The starting design was an antibody Fv modelled against the nitrite reductase small subunit from Gammaproteobacteria, with loops from both its heavy chain (HC) and light chain (LC) resting on the target. None of these binders was made or tested, so every structure and binding effect is a prediction.

Target: MFSRSDLLENSGVCVLVEDVQVAVFYLPNETPEVYALGNHDPIGKANVLSRGIVGDINGELVVASPLYKQHFSLVTGRCLEEADVQVPVYQVRLEGETVVVSL

Starting design: VH: EVQLVQSGAEVKKPGSSVKVSCKASGYTFTDFDMHWVRQAPGQGLEWIGEITPEDDKTNYNQKFKDRATLTVDKSTSTAYMELSSLRSEDTAVYYCAREGFDEDLDEIQVIWGQGTLVTVSS VL: DIQMTQSPSSVSASVGDRVTITCKASQGIYISLAWYQQKPGKSPKLLIYATSNLQSGVPSRFSDSGSGTDFTLTISSLQPEDFATYFCQQQSYTPRTFGGGTKVEIK

Co-folded model of the target and the binder:
């Protein structure tokens, strides 16, 4: 898919997988170490989630959108502030020096 | 230049309806949400709701959900807000506002219409 | 709905003064708060969104701070063109709600 060296610790990067923008987050102190969401913020209406700030709210790993700062779960894709809003969650894993994303 | 031009002032009787138009120009109409906000004389601002022009999805302030209807006409790049069962407390300036992320400026932008005074009197 | 309480309702100040306006949310909204300026007879103008995101073209004398429920707008050195009413708006939850406004008057 793409190189592990392209990942940034405690941050996201955007990759294009089969014409889909995927935000991949690398959290080296967590298990699993990588998470993948759709890059589109459905509230702010822009492809920006890879640029968001990763954090933890009550034990849940989240990314805060850079636009209006709503939090999206890295595990479920659900928005914490708007109960019926969700982003796609994709499978991602590390295979040696390769990051593999499955749509 | 991005512009939102609203229809003119209206005087209405209690119990009637009003439909305010907001014609957009200078941008791709379907790329940005349209919000509606009102301001009663000498008072603050109140969010009525929003509409996504691409798919007509609406999100309303629950206070207005039974009386407000937001629509768009993509062929004319015009948004509409209709408010029914008017009361004297609905007297306000009604604004449309285009809100969205501007990729060139890398920031949220909000562009407002000039406002439409709706007066409800007996 | 989240209630936004602004204070003061009005302030009179001289050119060059520092003006501080506060806004309190009835529940936590993290940093999802905007500030608007409105001059008489004009539409509102966005100054700052989601705390600390100053709009292009807004002078650097405008700043804000806060998180959770307590927020502040500061004008560090008041200018004649800053005579206006200022509103906060929470952007976390639907419906978006505004504070009642603070009128800044030049002495």
């Amino acid at each position: 898919m793409f190189s592990r060296s392209d990942l940034l610790e405690n941050s996201g990067v955007c990759v294009l997988v089969e014409d889909v923008q995927v935000a991949v987050f690398y959290l080296p102190n967590e298990t699993p170490e990588v998470y993948a969401l759709g890059n589109h913020d459905p509230i702010g209406k822009a492809n920006v989630l890879s640029r968001g700030i990763v954090g933890d709210i009550n034990g849940e790993l989240v990314v805060a959108s850079p636009l209006y700062k709503q939090h999206f779960s890295l595990v479920t894709g659900r928005c914490l502030e708007e109960a019926d809003v969700q982003v796609p969650v994709y499978q991602v894993r590390l295979e040696g020096e390769t990051v593999v994303v499955s749509l | 230049e991005v512009q939102l031009v609203q229809s003119g002032a209206e005087v209405k009787k209690p119990g009637s309806s009003v439909k305010v138009s907001c014609k957009a120009s200078g941008y791709t109409f379907t790329d940005f949400d349209m919000h509606w906000v009102r301001q009663a004389p000498g008072q603050g601002l109140e969010w009525i709701g929003e509409i996504t022009p691409e798919d007509d999805k609406t999100n309303y302030n629950q206070k207005f959900k039974d009386r407000a209807t937001l629509t768009v006409d993509k062929s004319t790049s015009t948004a509409y807000m209709e408010l029914s069962s008017l009361r004297s407390e609905d007297t306000a300036v009604y604004y449309c506002a285009r809100e969205g992320f501007d990729e060139d400026l890398d920031e949220i932008q909000v562009i407002w219409g000039q406002g439409t005074l709706v007066t409800v009197s007996s | 709905d989240i209630q936004m309480t602004q204070s003061p309702s009005s302030v009179s100040a001289s050119v060059g003064d520092r003006v501080t306006i506060t806004c309190k949310a009835s529940q936590g909204i993290y940093i999802s708060l905007a500030w608007y300026q409105q001059k008489p007879g004009k539409s509102p103008k966005l100054l700052i969104y989601a705390t600390s995101n100053l709009q292009s073209g807004v002078p650097s004398r405008f700043s804000d701070s806060g998180s959770g429920t307590d927020f502040t707008l500061t004008i560090s050195s008041l200018q004649p063109e800053d005579f206006a009413t200022y509103f906060c708006q929470q952007q976390s939850y639907t419906p978006r709600t505004f504070g009642g406004g603070t009128k800044v008057e030049i002495k």

Numbering runs sequentially along each chain and follows no antibody scheme. Target Y68 sat among HC E99, HC I108, LC S32, LC Q91 and LC R96. Farther out, HC D33 and HC D106 formed salt bridges with target K45 and R51, respectively, while the LC reached target K69, Q70, H71, E81 and E82.

## Variant 1: LC I31L

With LC I31L, the binder was predicted to hold the target more tightly. In CDR-L1, isoleucine had packed against target K69, which leucine only grazed. LC Y30 shifted from target K69 to I57 and E81, and LC A50 gained contact with target Y68, so the benefit may have come from neighbors settling differently. This variant became the current lead.

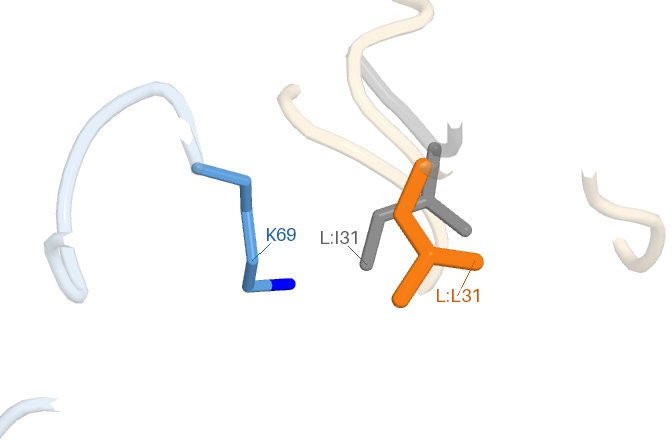
LC I31L beside target K69, with the old side chain in gray, the new one in orange and the target in blue. Each close-up shows one of several predicted models, with close polar atoms joined by dashes; the text counts only contacts that most of the models share.

## Variant 2: HC D33P + HC F101H

HC D33P + HC F101H was computed to disfavor binding. Histidine kept phenylalanine's CDR-H3 contacts with target A46 and L67. Proline in CDR-H1 still touched target K45 but could not form aspartate's salt bridge, and HC T52 lost its hydrogen bond to that lysine. Those losses offer a plausible cause, though neither edit was tried alone.

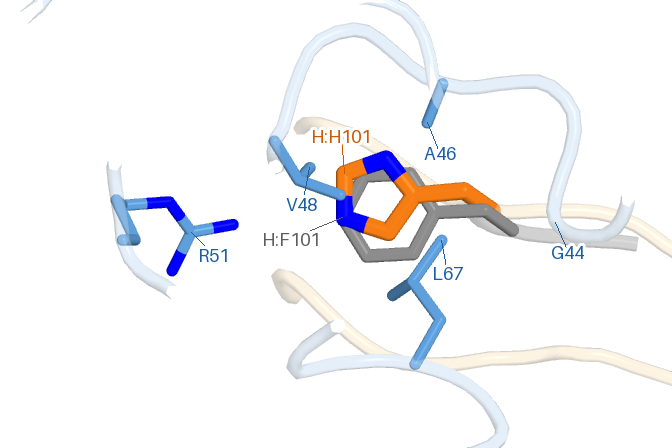
HC F101H with target G44, A46, V48, R51 and L67.

## Variant 3: HC D33Y

Upon HC D33Y, the complex was predicted to form less readily. Tyrosine lay against target I43 and K45 and hydrogen-bonded to the backbone of P42 and I43. These contacts apparently could not compensate for losing both the salt bridge and HC T52's hydrogen bond to target K45.

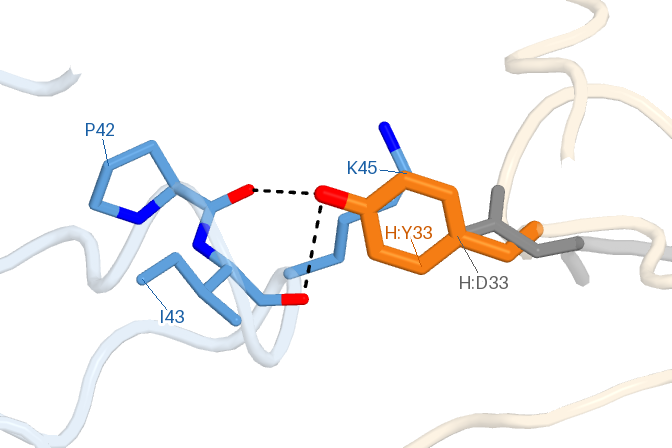
HC D33Y with target P42, I43 and K45.

## Variant 4: HC D106E + LC Q91W

With HC D106E + LC Q91W, predicted binding was far looser, and the binder could not be placed reliably. The CDR-H3 aspartate had paired with target R51, while the CDR-L3 glutamine had contacted target Y68 and Q70. A longer acid might misalign the salt bridge, or tryptophan might crowd Y68.

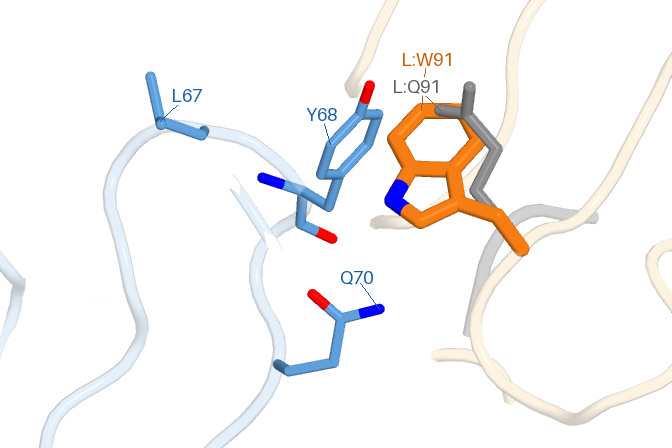
LC Q91W laid onto the earlier design's pose, with target L67, Y68 and Q70.

## Variant 5: LC A50L

LC A50L in CDR-L2 was computed to strongly disfavor binding, leaving no dependable pose. Alanine had nestled against target Y68 and K69, with a backbone hydrogen bond to K69. Such a close approach probably left too little room for leucine.

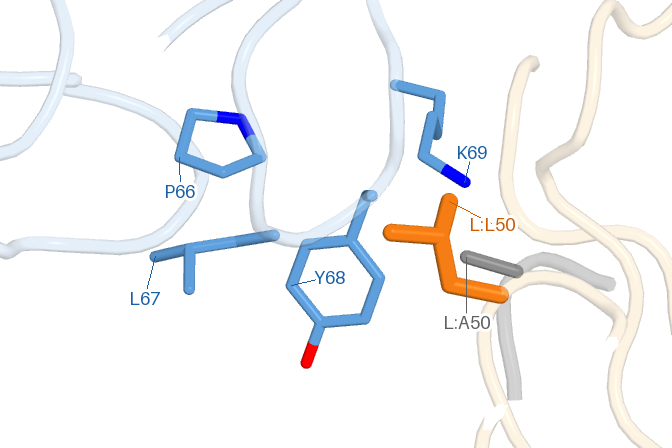
LC A50L laid onto the earlier design's pose, with target P66, L67, Y68 and K69.

## Variant 6: HC D33F + HC I108V

After HC D33F + HC I108V, the complex was expected to form much less readily, and its arrangement was uncertain. Phenylalanine removed the charge facing target K45, and valine shortened a CDR-H3 side chain that had rested on target L67 and Y68. Either edit, or both, could have been responsible.

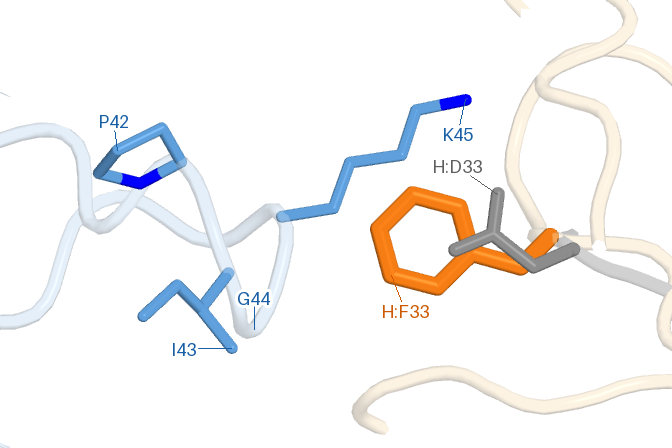
HC D33F with target P42, I43, G44 and K45.

## Variant 7: LC R96K

Carrying LC R96K, the binder was predicted to bind more loosely. Arginine in CDR-L3 had leaned on target Y68, whereas lysine found no lasting contact, and HC D33 also stopped packing against target K45. Since the positive charge remained, arginine's reach and flat guanidinium group were probably what mattered.

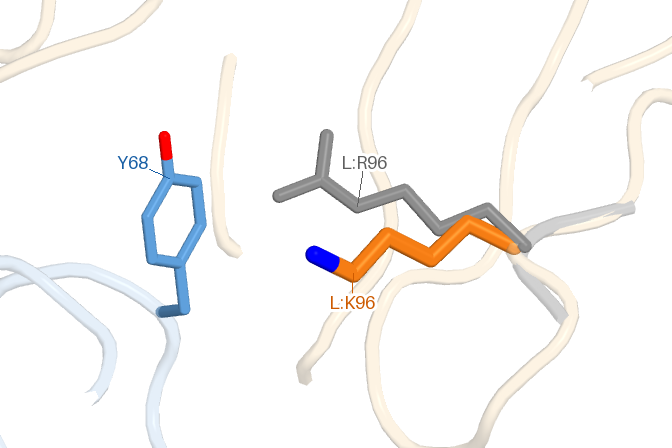
LC R96K with target Y68.

## Variant 8: HC I108L

HC I108L disfavored binding in the predictions. Leucine kept isoleucine's contact with target Y68 but lost L67. Elsewhere, LC S92 gained contact with target E81, and HC T52 lost its hydrogen bond to target K45. These side chains are isomers, which suggests that the position of the branch mattered.

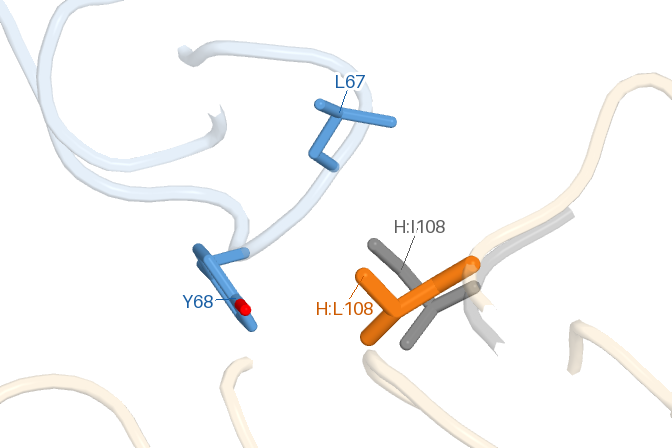
HC I108L with target L67 and Y68.

## Variant 9: HC D33S + LC A50F

Upon HC D33S + LC A50F, the modelled complex formed far less readily, with no trustworthy placement. Serine lacked the charge to pair with target K45, and phenylalanine put a large ring where alanine had fitted against target Y68 and K69. Both echoed earlier setbacks at these positions, but their shares could not be separated.

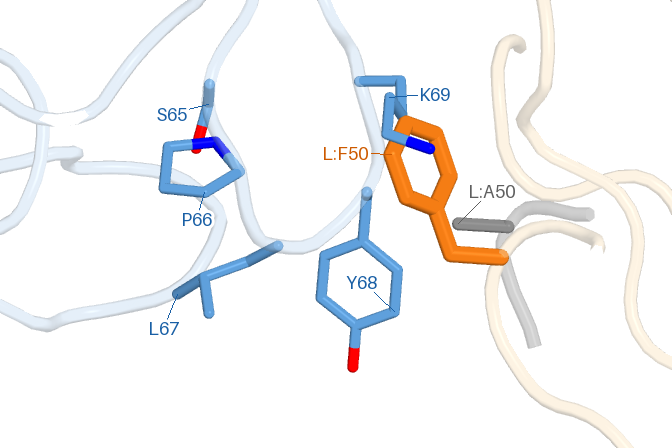
LC A50F laid onto the earlier design's pose, with target S65 through K69.

## Variant 10: HC I108T

With HC I108T, the binder was expected to bind far more loosely, and no reliable pose emerged. Threonine branches like isoleucine but is smaller and polar. It likely gave up hydrophobic packing on target L67 and Y68 while bringing a hydroxyl to a greasy patch.

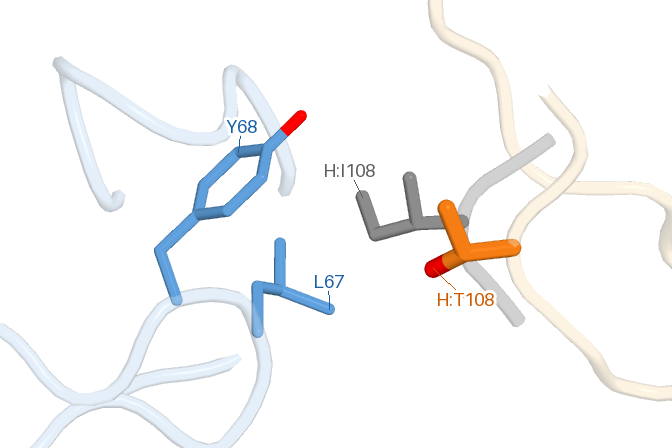
HC I108T laid onto the earlier design's pose, with target L67 and Y68.

## Variant 11: HC T52V + LC Y93F

HC T52V + LC Y93F was predicted to work against binding. Valine in CDR-H2 lacked the hydroxyl for threonine's hydrogen bond to target K45 and only brushed it, while HC D33 lost its packing there. Phenylalanine in CDR-L3 kept tyrosine's contact with target E81. The visible losses centered on K45, although either edit could have contributed.

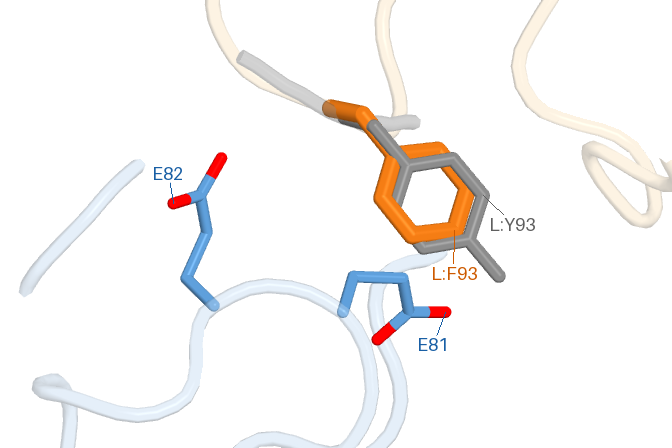
LC Y93F with target E81 and E82.

## Variant 12: LC Q91I

After LC Q91I, the complex was computed to form less readily. Isoleucine preserved both the packing on target Y68 and the backbone hydrogen bond to target Q70. However, LC R96 lost contact with Y68, hinting that the branched side chain disturbed its own loop.

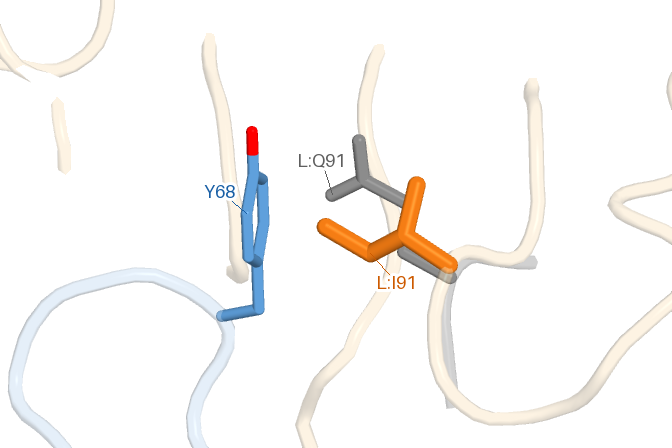
LC Q91I with target Y68.

## Variant 13: HC D106Y + LC R96W

With HC D106Y + LC R96W, predicted binding was much weaker, and the pose was unresolved. Bulky aromatics replaced the acid paired with target R51 and the arginine beside target Y68. Lost charge pairing and crowding were both possible causes.

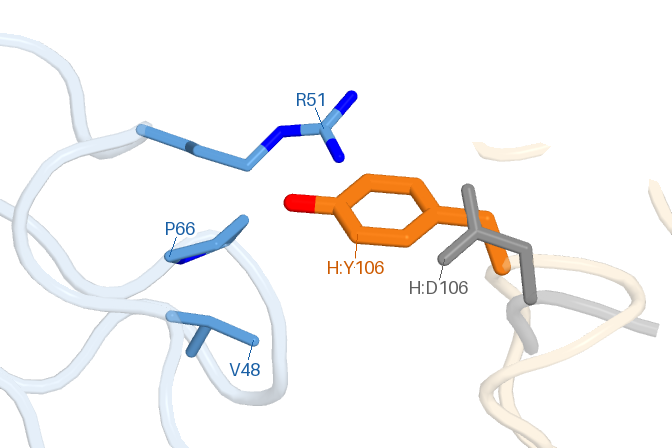
HC D106Y with target V48, R51 and P66.

## Variant 14: HC D106E + LC S92N

HC D106E + LC S92N was computed to disfavor binding heavily, with no credible pose to inspect. The CDR-L3 serine had only skimmed target Q70, E81 and E82. Both variants containing HC D106E fared badly, suggesting that the bridge to target R51 suited aspartate's length, but that edit was never isolated.

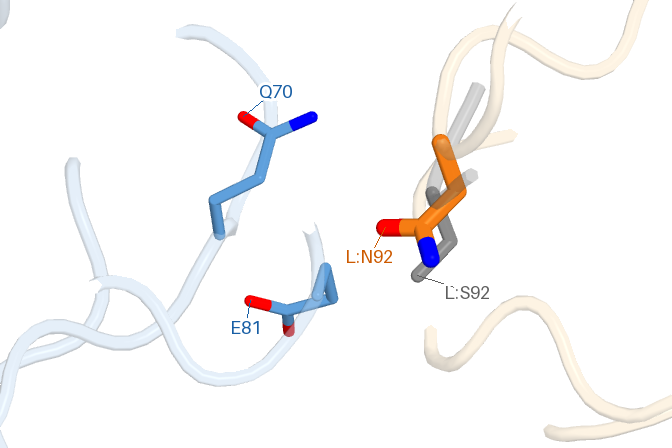
LC S92N with target Q70 and E81.

## Variant 15: LC S52D

Upon LC S52D, the complex was predicted to form more readily. Serine in CDR-L2 had made no consistent target contact, whereas aspartate formed a salt bridge with target K69. The gain plausibly came from adding a complementary charge without sacrificing an existing contact. The edit joined LC I31L in the current lead.

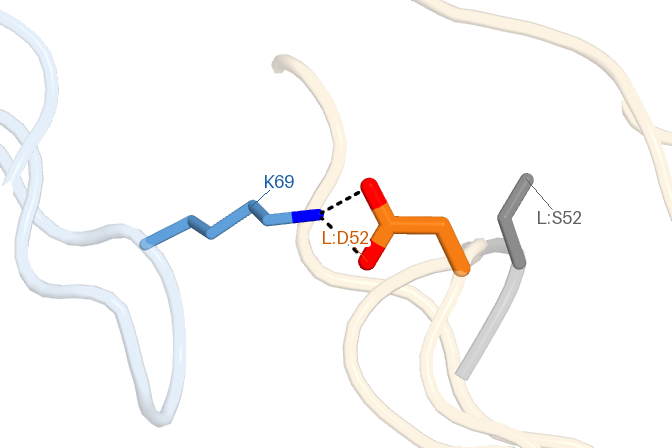
LC S52D with target K69.

## Variant 16: HC E99Q

With HC E99Q, the binder was computed to hold the target far more loosely. Like glutamate, glutamine in CDR-H3 packed against and hydrogen-bonded to target Y68. Yet target K45 lost HC D33's packing and HC T52's hydrogen bond, and LC A50 lost its backbone bond to target K69. New salt bridges, from HC K57 to target D84 and LC R96 to target E82, did not make up the difference. The local contacts did not explain so large a drop, though the charge may have helped position the surrounding loops.

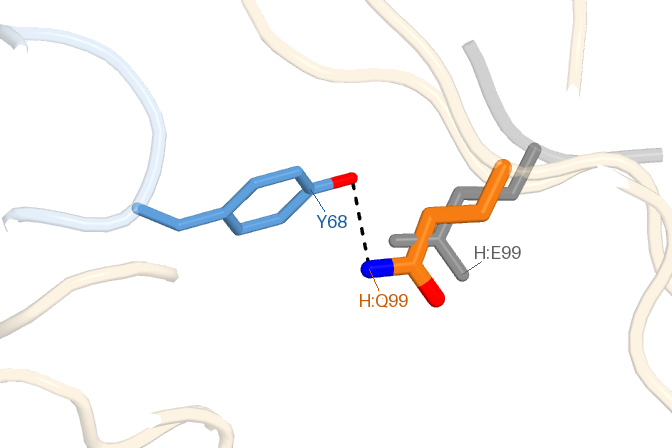
HC E99Q with target Y68.

## Variant 17: LC Y49M + LC Y93R

LC Y49M + LC Y93R was predicted to favor binding. At the framework position, methionine rested on target Y68, where tyrosine had touched L67. Arginine kept the CDR-L3 packing against target E81, while LC D52 lost its salt bridge to target K69. Methionine's flexibility may have helped, as may a positive charge near target E81 and E82, but neither edit was tried alone. Both entered the current lead.

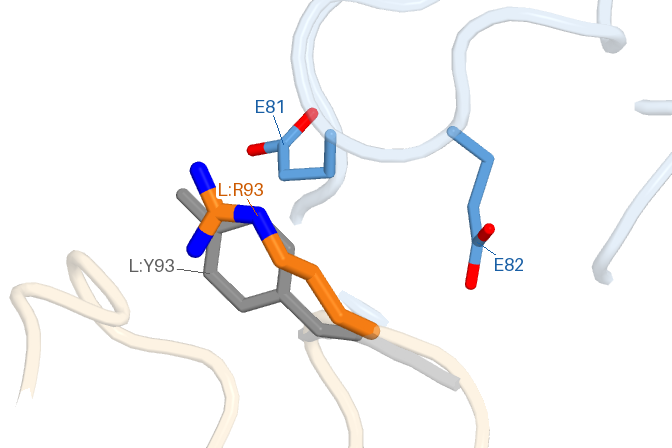
LC Y93R with target E81 and E82.

## The design and its target

The best design carried LC I31L + LC Y49M + LC S52D + LC Y93R and was predicted to bind far better than the start, with a confidently modelled interface.

Final design: VH: EVQLVQSGAEVKKPGSSVKVSCKASGYTFTDFDMHWVRQAPGQGLEWIGEITPEDDKTNYNQKFKDRATLTVDKSTSTAYMELSSLRSEDTAVYYCAREGFDEDLDEIQVIWGQGTLVTVSS VL: DIQMTQSPSSVSASVGDRVTITCKASQGIYLSLAWYQQKPGKSPKLLIMATDNLQSGVPSRFSDSGSGTDFTLTISSLQPEDFATYFCQQQSRTPRTFGGGTKVEIK

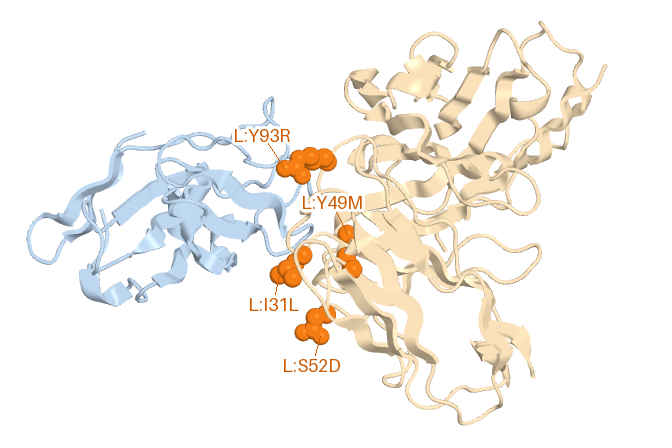
The whole final complex, with the target in pale blue, the binder in pale orange and side chains that differ from the start as orange spheres.

The predictions favored a close fit around target L67 and Y68: a charged glutamate at HC 99, isoleucine at HC 108, a small alanine at LC 50, glutamine at LC 91 and arginine at LC 96, although that arginine's contact did not persist in the final model. They also favored aspartate at HC 33 for target K45. On the weaker evidence of paired edits, they preferred threonine's hydroxyl at HC 52 and aspartate at HC 106 for target R51.

The predicted gains all came from the LC: leucine at 31, an acid at 52 near target K69, and methionine at 49 together with arginine at 93. The predictions argued against removing the HC's interface acids, adding bulk at LC 50 or making HC 108 polar. Around target Y68, they disfavored even swaps as conservative as glutamate to glutamine, arginine to lysine and isoleucine to leucine.